Biochemist: The target is a bacterial DUF2200 domain-containing protein, or possibly one domain of it.

Target sequence: MDTVIYWFTGYDKEGLQAQLEKEVDIETFFAEAPQMHPNASKIKGVVCGVRVEEIADPLMQKIRWLDKLVDELAKGKAMEKVLRS

Starting minibinder: SFRARMEAAIRKALAEAEAEAKDSKDEKEGKRTLNFLFLLLLKMIAKEGSYKSFINVLEELKSSHPQYKRVINHLIKEAKDFKKNHGGDSDDNQ

Co-folded model of the target and the binder:
Amino acid sequence: MDTVIYWFTGYDKEGLQAQLEKEVDIETFFAEAPQMHPNASKIKGVVCGVRVEEIADPLMQKIRWLDKLVDELAKGKAMEKVLRS
Amino acid sequence: SFRARMEAAIRKALAEAEAEAKDSKDEKEGKRTLNFLFLLLLKMIAKEGSYKSFINVLEELKSSHPQYKRVINHLIKEAKDFKKNHGGDSDDNQ
Repeated sequence: MDTVIYWFTGYDKEGLQAQLEKEVDIETFFAEAPQMHPNASKIKGVVCGVRVEEIADPLMQKIRWLDKLVDELAKGKAMEKVLRS
Repeated sequence: SFRARMEAAIRKALAEAEAEAKDSKDEKEGKRTLNFLFLLLLKMIAKEGSYKSFINVLEELKSSHPQYKRVINHLIKEAKDFKKNHGGDSDDNQ
């Protein structure tokens, strides 16, 4: 499960834990991400009734991109297909 | 599974907080709720855990973050309802 976060944001285990312990806000969490994955824009589809590619707010889109990846894993999709190449 | 259930409940609460943050009256408060719920979602994703350990995390957060008591109590209820239903998927009141 952590692999999705590492792929999506470029955080490693220590960096992720540090941000969670500091309780940084969402904007800071993504702004300080070491490398937002360039293939995140390939994430498409519906999660919680929302089509992620149609989200206009860039911050909310990143949140729903992560939600979509987690939902796909929870539904049994293979990790190599979840992590867009 | 319990993890998927709780993640869905948190994501639904995020959607409600997003809508609340867009309402002009309490934009700042809605944004703070959104930040809290997003961090909670990350902790859920990053953490191995049973529903018992997750309920314990929620109880501690309720004590340290009383301003989110309503949403935290809702999530605790969701976790307890899942356990009561033997961990099987249950249809909503249909």

Structural biologist: Nothing here comes from an experiment; the structures and all effects on binding are computed.

Biochemist: The first step makes two swaps in the binder, Ala9Ser in helix 1 and Leu34Met in helix 2. What happens?

Structural biologist: The pair scores above the starting design and becomes the incumbent, the design to beat. Position 9 has no lasting contact with the target either way, and Met34 rests against the target's Met60 as leucine did. Flexible methionine may fit that greasy surface more comfortably, but the contacts don't explain the gain or say which swap supplies it.

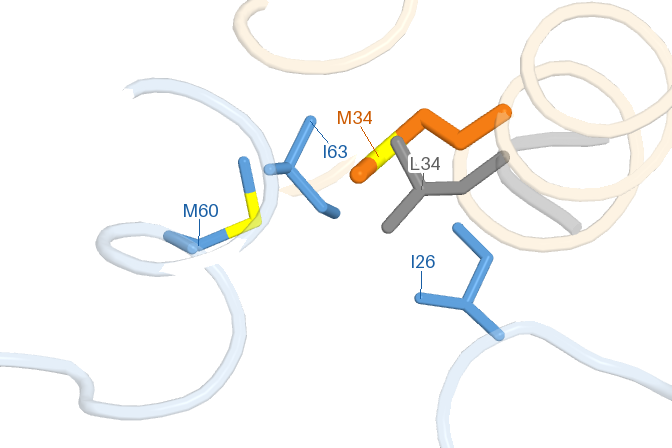
Leu34Met beside the target's Ile26, Met60 and Ile63, with the old side chain gray, the new one orange and target residues blue. Throughout, dashed lines are the polar contacts of just the one model drawn; a bond that most other predictions lack is treated as absent in the text.

Biochemist: What about Arg3Lys in helix 1 with Ile45Leu in helix 2?

Structural biologist: That version is predicted to bind better, and both swaps stay. Lys3 only grazes the target's Met1, which arginine lay against. Leu45 keeps isoleucine's hydrophobic partners, Met1, Ile5 and Val70, and the binder's Arg11 now reaches Val70 too. Leucine generally suits a helix better than isoleucine, which might help, though the two swaps can't be separated.

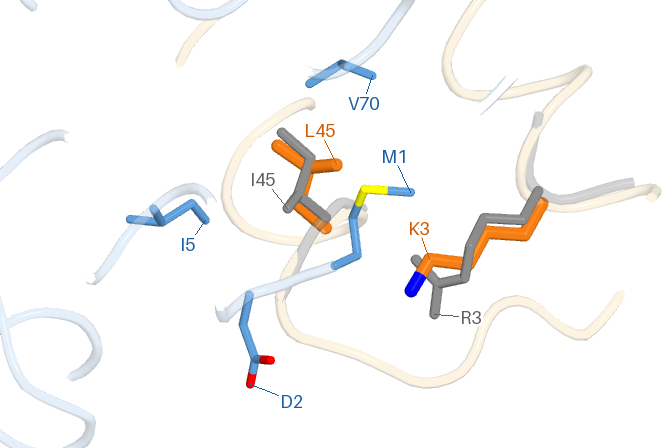
Ile45Leu and Arg3Lys with the target's Met1, Asp2, Ile5 and Val70.

Biochemist: And Phe38Tyr alone, in helix 2?

Structural biologist: It scores below the incumbent and is dropped. Phe38 nestles among the target's Ile26, Phe29, Phe30 and Leu66. Tyrosine keeps Ile26 and meets Ile63 but loses the others. The binder's Arg11 also loses Val70 and its salt bridge to Asp71, although its Lys43 gains one to Glu23. I infer that this oily pocket accommodates a polar hydroxyl poorly.

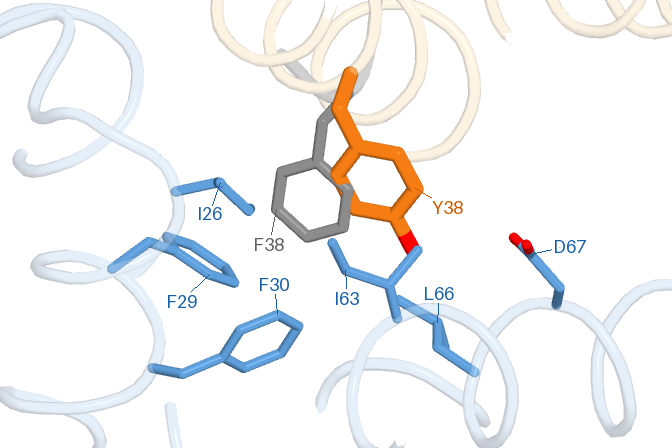
Phe38Tyr among the target's Ile26, Phe29, Phe30, Ile63, Leu66 and Asp67.

Biochemist: How do Glu7Lys in helix 1 and Leu42Asp in helix 2 fare?

Structural biologist: Predicted binding is far worse, so neither is kept. The binder can no longer be placed reliably on the target. Glu7 only brushed the target's Met1 and Val70, whereas Leu42 sat against Ile5, Leu20 and Phe29. Burying a carboxylate among those side chains is costly, so Asp42 is the likelier cause, without clearing Lys7.

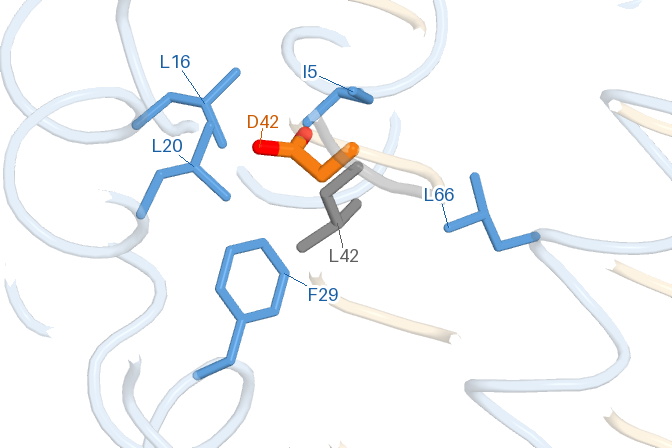
Leu42Asp, with the variant overlaid on the earlier design's pose, near the target's Ile5, Leu16, Leu20, Phe29 and Leu66.

Biochemist: What does Glu27Pro do in helix 2?

Structural biologist: It scores about level, and the incumbent stands. Neither residue keeps up any contact with the target. Proline often disrupts helices, but this position is near the start of one, where it tends to be tolerated.

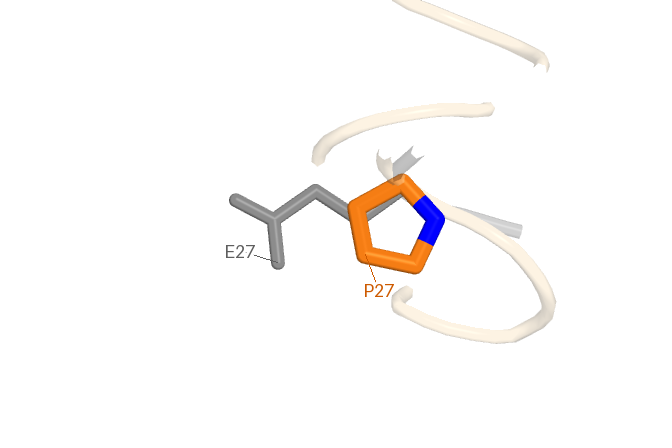
Glu27Pro, with no target residue near enough to be drawn.

Biochemist: Further along that helix, what about Lys43Ile?

Structural biologist: It falls far below the incumbent and is discarded. Lys43 lay against the target's Leu20, and with isoleucine there is no dependable binding arrangement. Lysine's long stem can cover a hydrophobic residue while its charged tip stays in water, near the acidic Glu23. A short, branched side chain may be unable to do both, though that one contact hardly explains so large a drop.

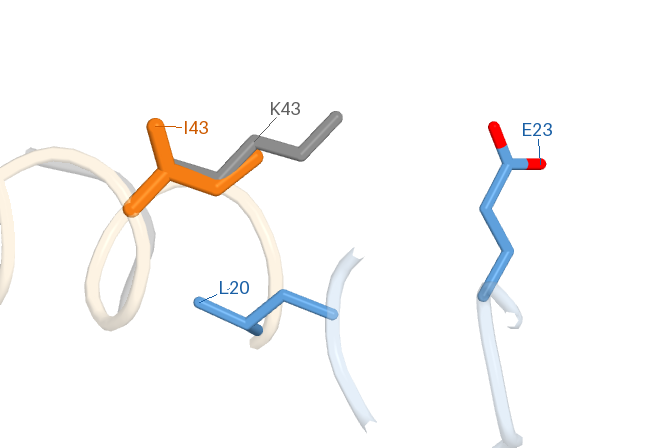
Lys43Ile next to the target's Leu20 and Glu23.

Biochemist: Next is Glu18Met, in helix 1.

Structural biologist: This one is predicted to bind better and becomes the incumbent. Glu18 touched the target's Met60 and formed a salt bridge with Arg64. Methionine gives up the charge pair but lies against Met60, Ile63 and Arg64. Apparently, covering this largely nonpolar patch is worth more than the salt bridge, and here a single swap earns the credit.

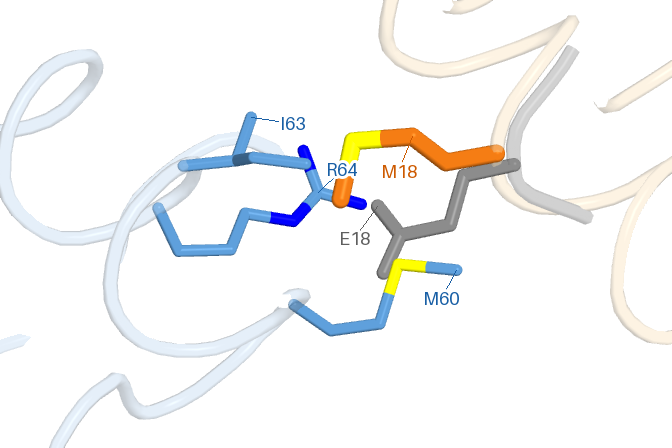
Glu18Met with the target's Met60, Ile63 and Arg64.

Biochemist: And Ala4Arg in helix 1 together with Ala46Thr in helix 2?

Structural biologist: The prediction is essentially unchanged, so both alanines remain. Position 4 stays clear of the target. Ala46 skimmed the target's Asp2 and Leu16, while threonine settles against Asp2, and the binder's Leu45 loses a backbone-to-backbone hydrogen bond with that same aspartate. The gain and loss may simply cancel.

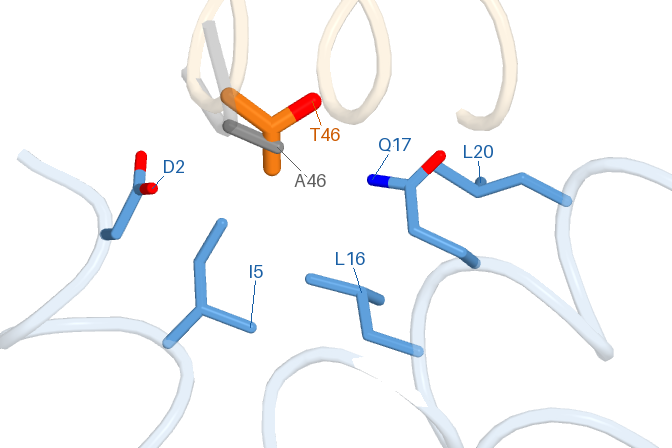
Ala46Thr near the target's Asp2, Ile5, Leu16, Gln17 and Leu20.

Biochemist: What comes of Leu45Lys, in helix 2?

Structural biologist: It scores far below the incumbent, and leucine stays. Lysine still touches the target's Met1 and Ile5 and even forms a salt bridge with Asp2, but the Val70 contact and the backbone hydrogen bond to Asp2 disappear. As at position 18, a charge pair seems a poor substitute for a good hydrophobic fit.

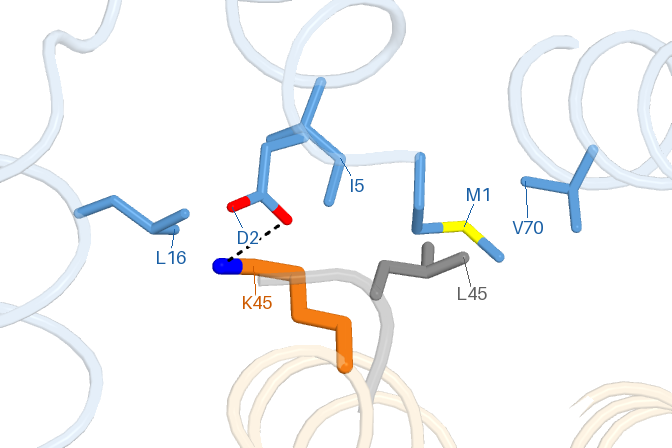
Leu45Lys with the target's Met1, Asp2, Ile5, Leu16 and Val70.

Biochemist: How about Lys3Leu in helix 1 plus Asn35Phe in helix 2?

Structural biologist: The pair is predicted to bind far worse and is set aside. No trustworthy complex emerges. Lys3 had only slight contact with the target's Met1, but Asn35 fitted against Asp25 and Ile26 and hydrogen-bonded to the Ile26 backbone. Phenylalanine's side chain cannot make that bond and needs more room, so I suspect it most, though neither swap is tested alone.

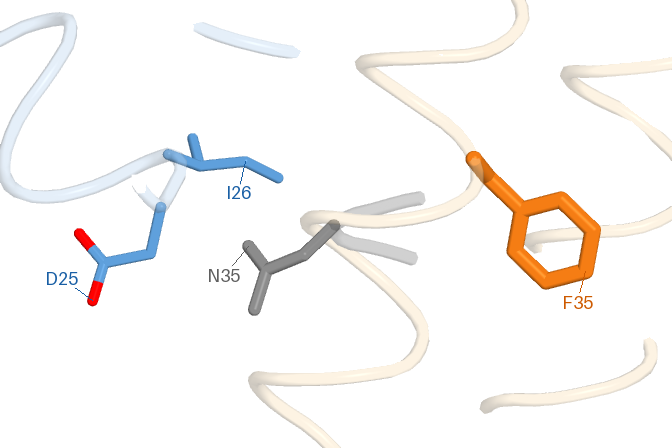
Asn35Phe, with the variant overlaid on the earlier design's pose, beside the target's Asp25 and Ile26.

Biochemist: And Met18Phe in helix 1 with Leu42Ala in helix 2?

Structural biologist: That scores far lower, so the incumbent holds. The binder's position on the target becomes uncertain. A rigid ring may not follow the target's Met60, Ile63 and Arg64 as methionine does, and alanine is probably too small to fill leucine's place against Ile5, Leu20 and Phe29. Either could be responsible, although both variants that remove Leu42 fare badly.

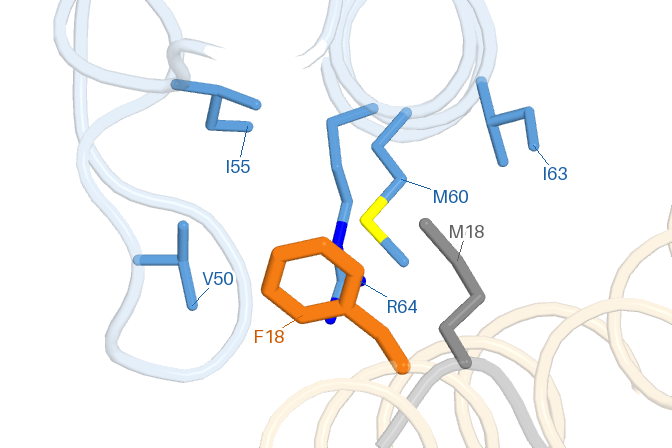
Met18Phe near the target's Val50, Ile55, Met60, Ile63 and Arg64.

Biochemist: What follows from Ala15Pro in helix 1 and Lys43Arg in helix 2?

Structural biologist: They land far below the incumbent, and neither is carried forward. Ala15 sat against the target's Cys48, whereas proline meets Arg64 instead. Arg43 preserves the Leu20 contact and adds a salt bridge to Glu23, which looks harmless. Proline in mid-helix breaks backbone hydrogen bonding, so distortion of helix 1 is the more plausible explanation.

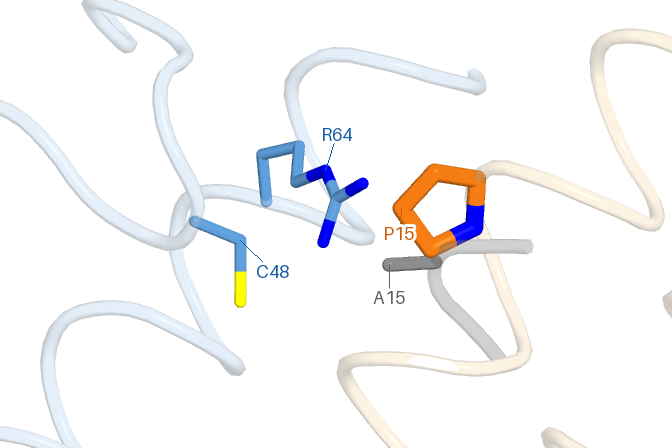
Ala15Pro with the target's Cys48 and Arg64.

Biochemist: Then Met34Gln and Ala46Asp, both in helix 2?

Structural biologist: Predicted binding is worse, and both are dropped. In the incumbent, Met34 lies against the target's Ile26, Met60 and Ile63; the more polar glutamine only skims Ile26 and Met60. Asp46 puts a negative charge close to the target's Asp2, and the binder's Lys43 comes away from Leu20. Lost hydrophobic contact and charge repulsion could each contribute.

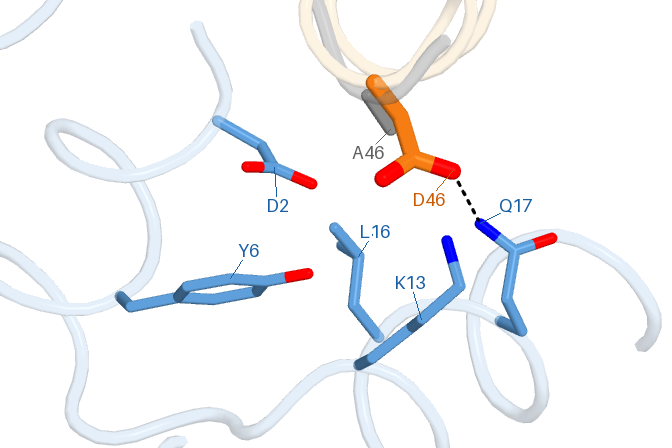
Ala46Asp near the target's Asp2, Tyr6, Lys13, Leu16 and Gln17.

Biochemist: What about Glu7Ile in helix 1 with Ser24Ala in a loop?

Structural biologist: This pair scores above the incumbent and replaces it. Ile7 only grazes the target's Met1 and Val70, as glutamate did, and position 24 makes no sustained contact. Elsewhere, the binder's Lys3 now rests on Met1 and its Leu39 on Leu20. Removing a charge beside nonpolar residues may let the surfaces settle together, but neither swap can be credited alone.

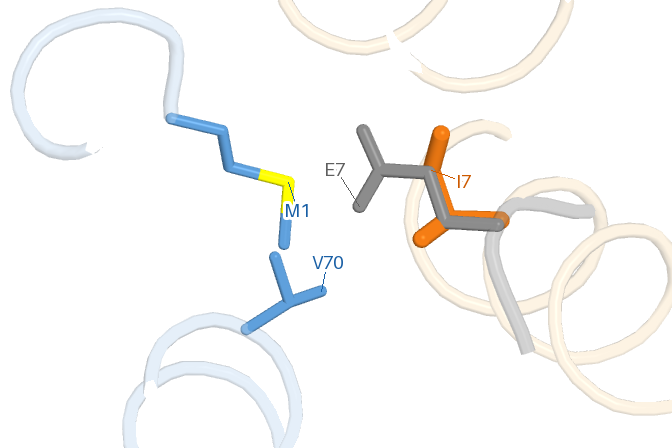
Glu7Ile beside the target's Met1 and Val70.

Biochemist: How do Leu45Thr and Ala46Tyr do, side by side in helix 2?

Structural biologist: They are predicted to bind worse and aren't kept. Tyr46 spreads across the target's Asp2, Leu16, Gln17 and Leu20, well beyond alanine's reach. The smaller Thr45 retains Met1 and Ile5 but loses Val70 and the backbone bond to Asp2, just as lysine did. The binder's Ile7 also takes over from Lys3 against Met1. Tyrosine's added surface may not make up for losing leucine, or its bulk may itself interfere.

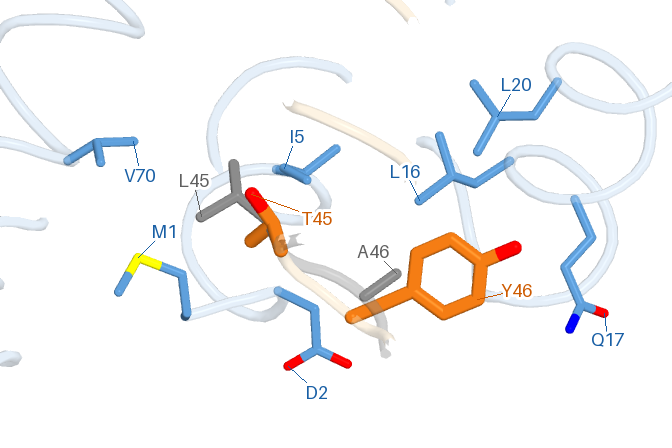
Leu45Thr and Ala46Tyr with the target's Met1, Asp2, Ile5, Leu16, Gln17, Leu20 and Val70.

Biochemist: And Ala4Arg in helix 1 with Ala46Thr in helix 2 again, on the present incumbent?

Structural biologist: They score about the same as the incumbent, which stays. This time Arg4 reaches the target, touching Ala74 and hydrogen-bonding to the backbones of Leu73 and Ala74, while Thr46 again leans on Asp2. The added contacts bring no clear predicted benefit, perhaps because bonds at an exposed rim compete with water.

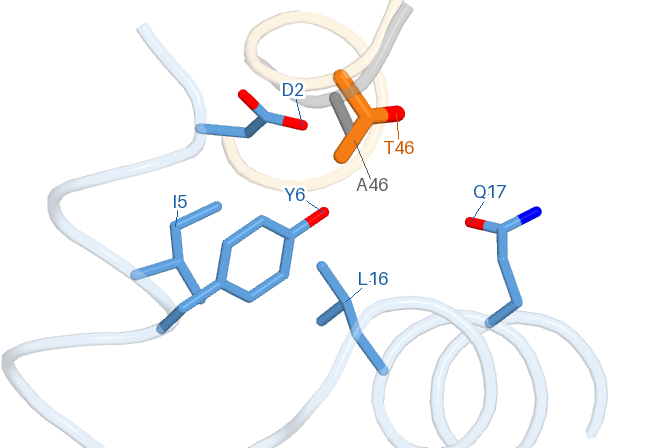
Ala46Thr beside the target's Asp2, Ile5, Tyr6, Leu16 and Gln17.

Biochemist: Which design comes out best overall?

Structural biologist: The one carrying Arg3Lys, Glu7Ile, Ala9Ser, Glu18Met, Ser24Ala, Leu34Met and Ile45Leu. It is predicted to bind far better than the start, with a confidently modelled interface.

Final sequence: SFKARMIASIRKALAEAMAEAKDAKDEKEGKRTMNFLFLLLLKMLAKEGSYKSFINVLEELKSSHPQYKRVINHLIKEAKDFKKNHGGDSDDNQ

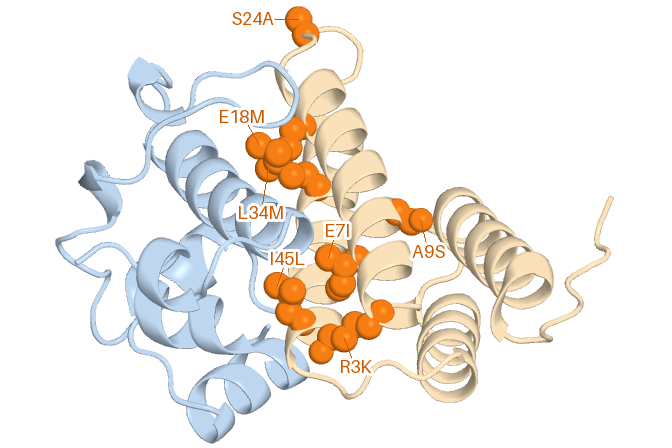
The whole final complex, with the target pale blue, the binder pale orange and side chains that differ from the start as orange spheres.

Biochemist: So what does this target want from a binder?

Structural biologist: The predictions favor a well-fitted hydrophobic face. On the binder's helix 2, that means phenylalanine at 38 in the pocket around the target's Phe29 and Phe30, leucine at 42 against Ile5, Leu20 and Phe29, and leucine at 45 against Met1, Ile5 and Val70. Leu39 covers the target's Leu20, and flexible methionines at 18 and 34 cover its Met60 and Ile63.

Around that core, the favored design holds specific polar links: the binder's Asn35 to the target's Ile26 backbone, Arg11 to Asp67 and Asp71, His65 to Glu23, and the Leu45 backbone to Asp2. It also keeps lysine at 43 and alanine at 15 and 46.

The predictions argue against a hydroxyl at 38, a charge at 45 and isoleucine at 43. Less certainly, since these swaps come in pairs, they disfavor small or charged residues at 42, threonine at 45, glutamine at 34, bulky rings at 18 or 35, proline at 15 and an acid facing the target's Asp2. Extra salt bridges and rim contacts are not predicted to make up for a poorer hydrophobic fit.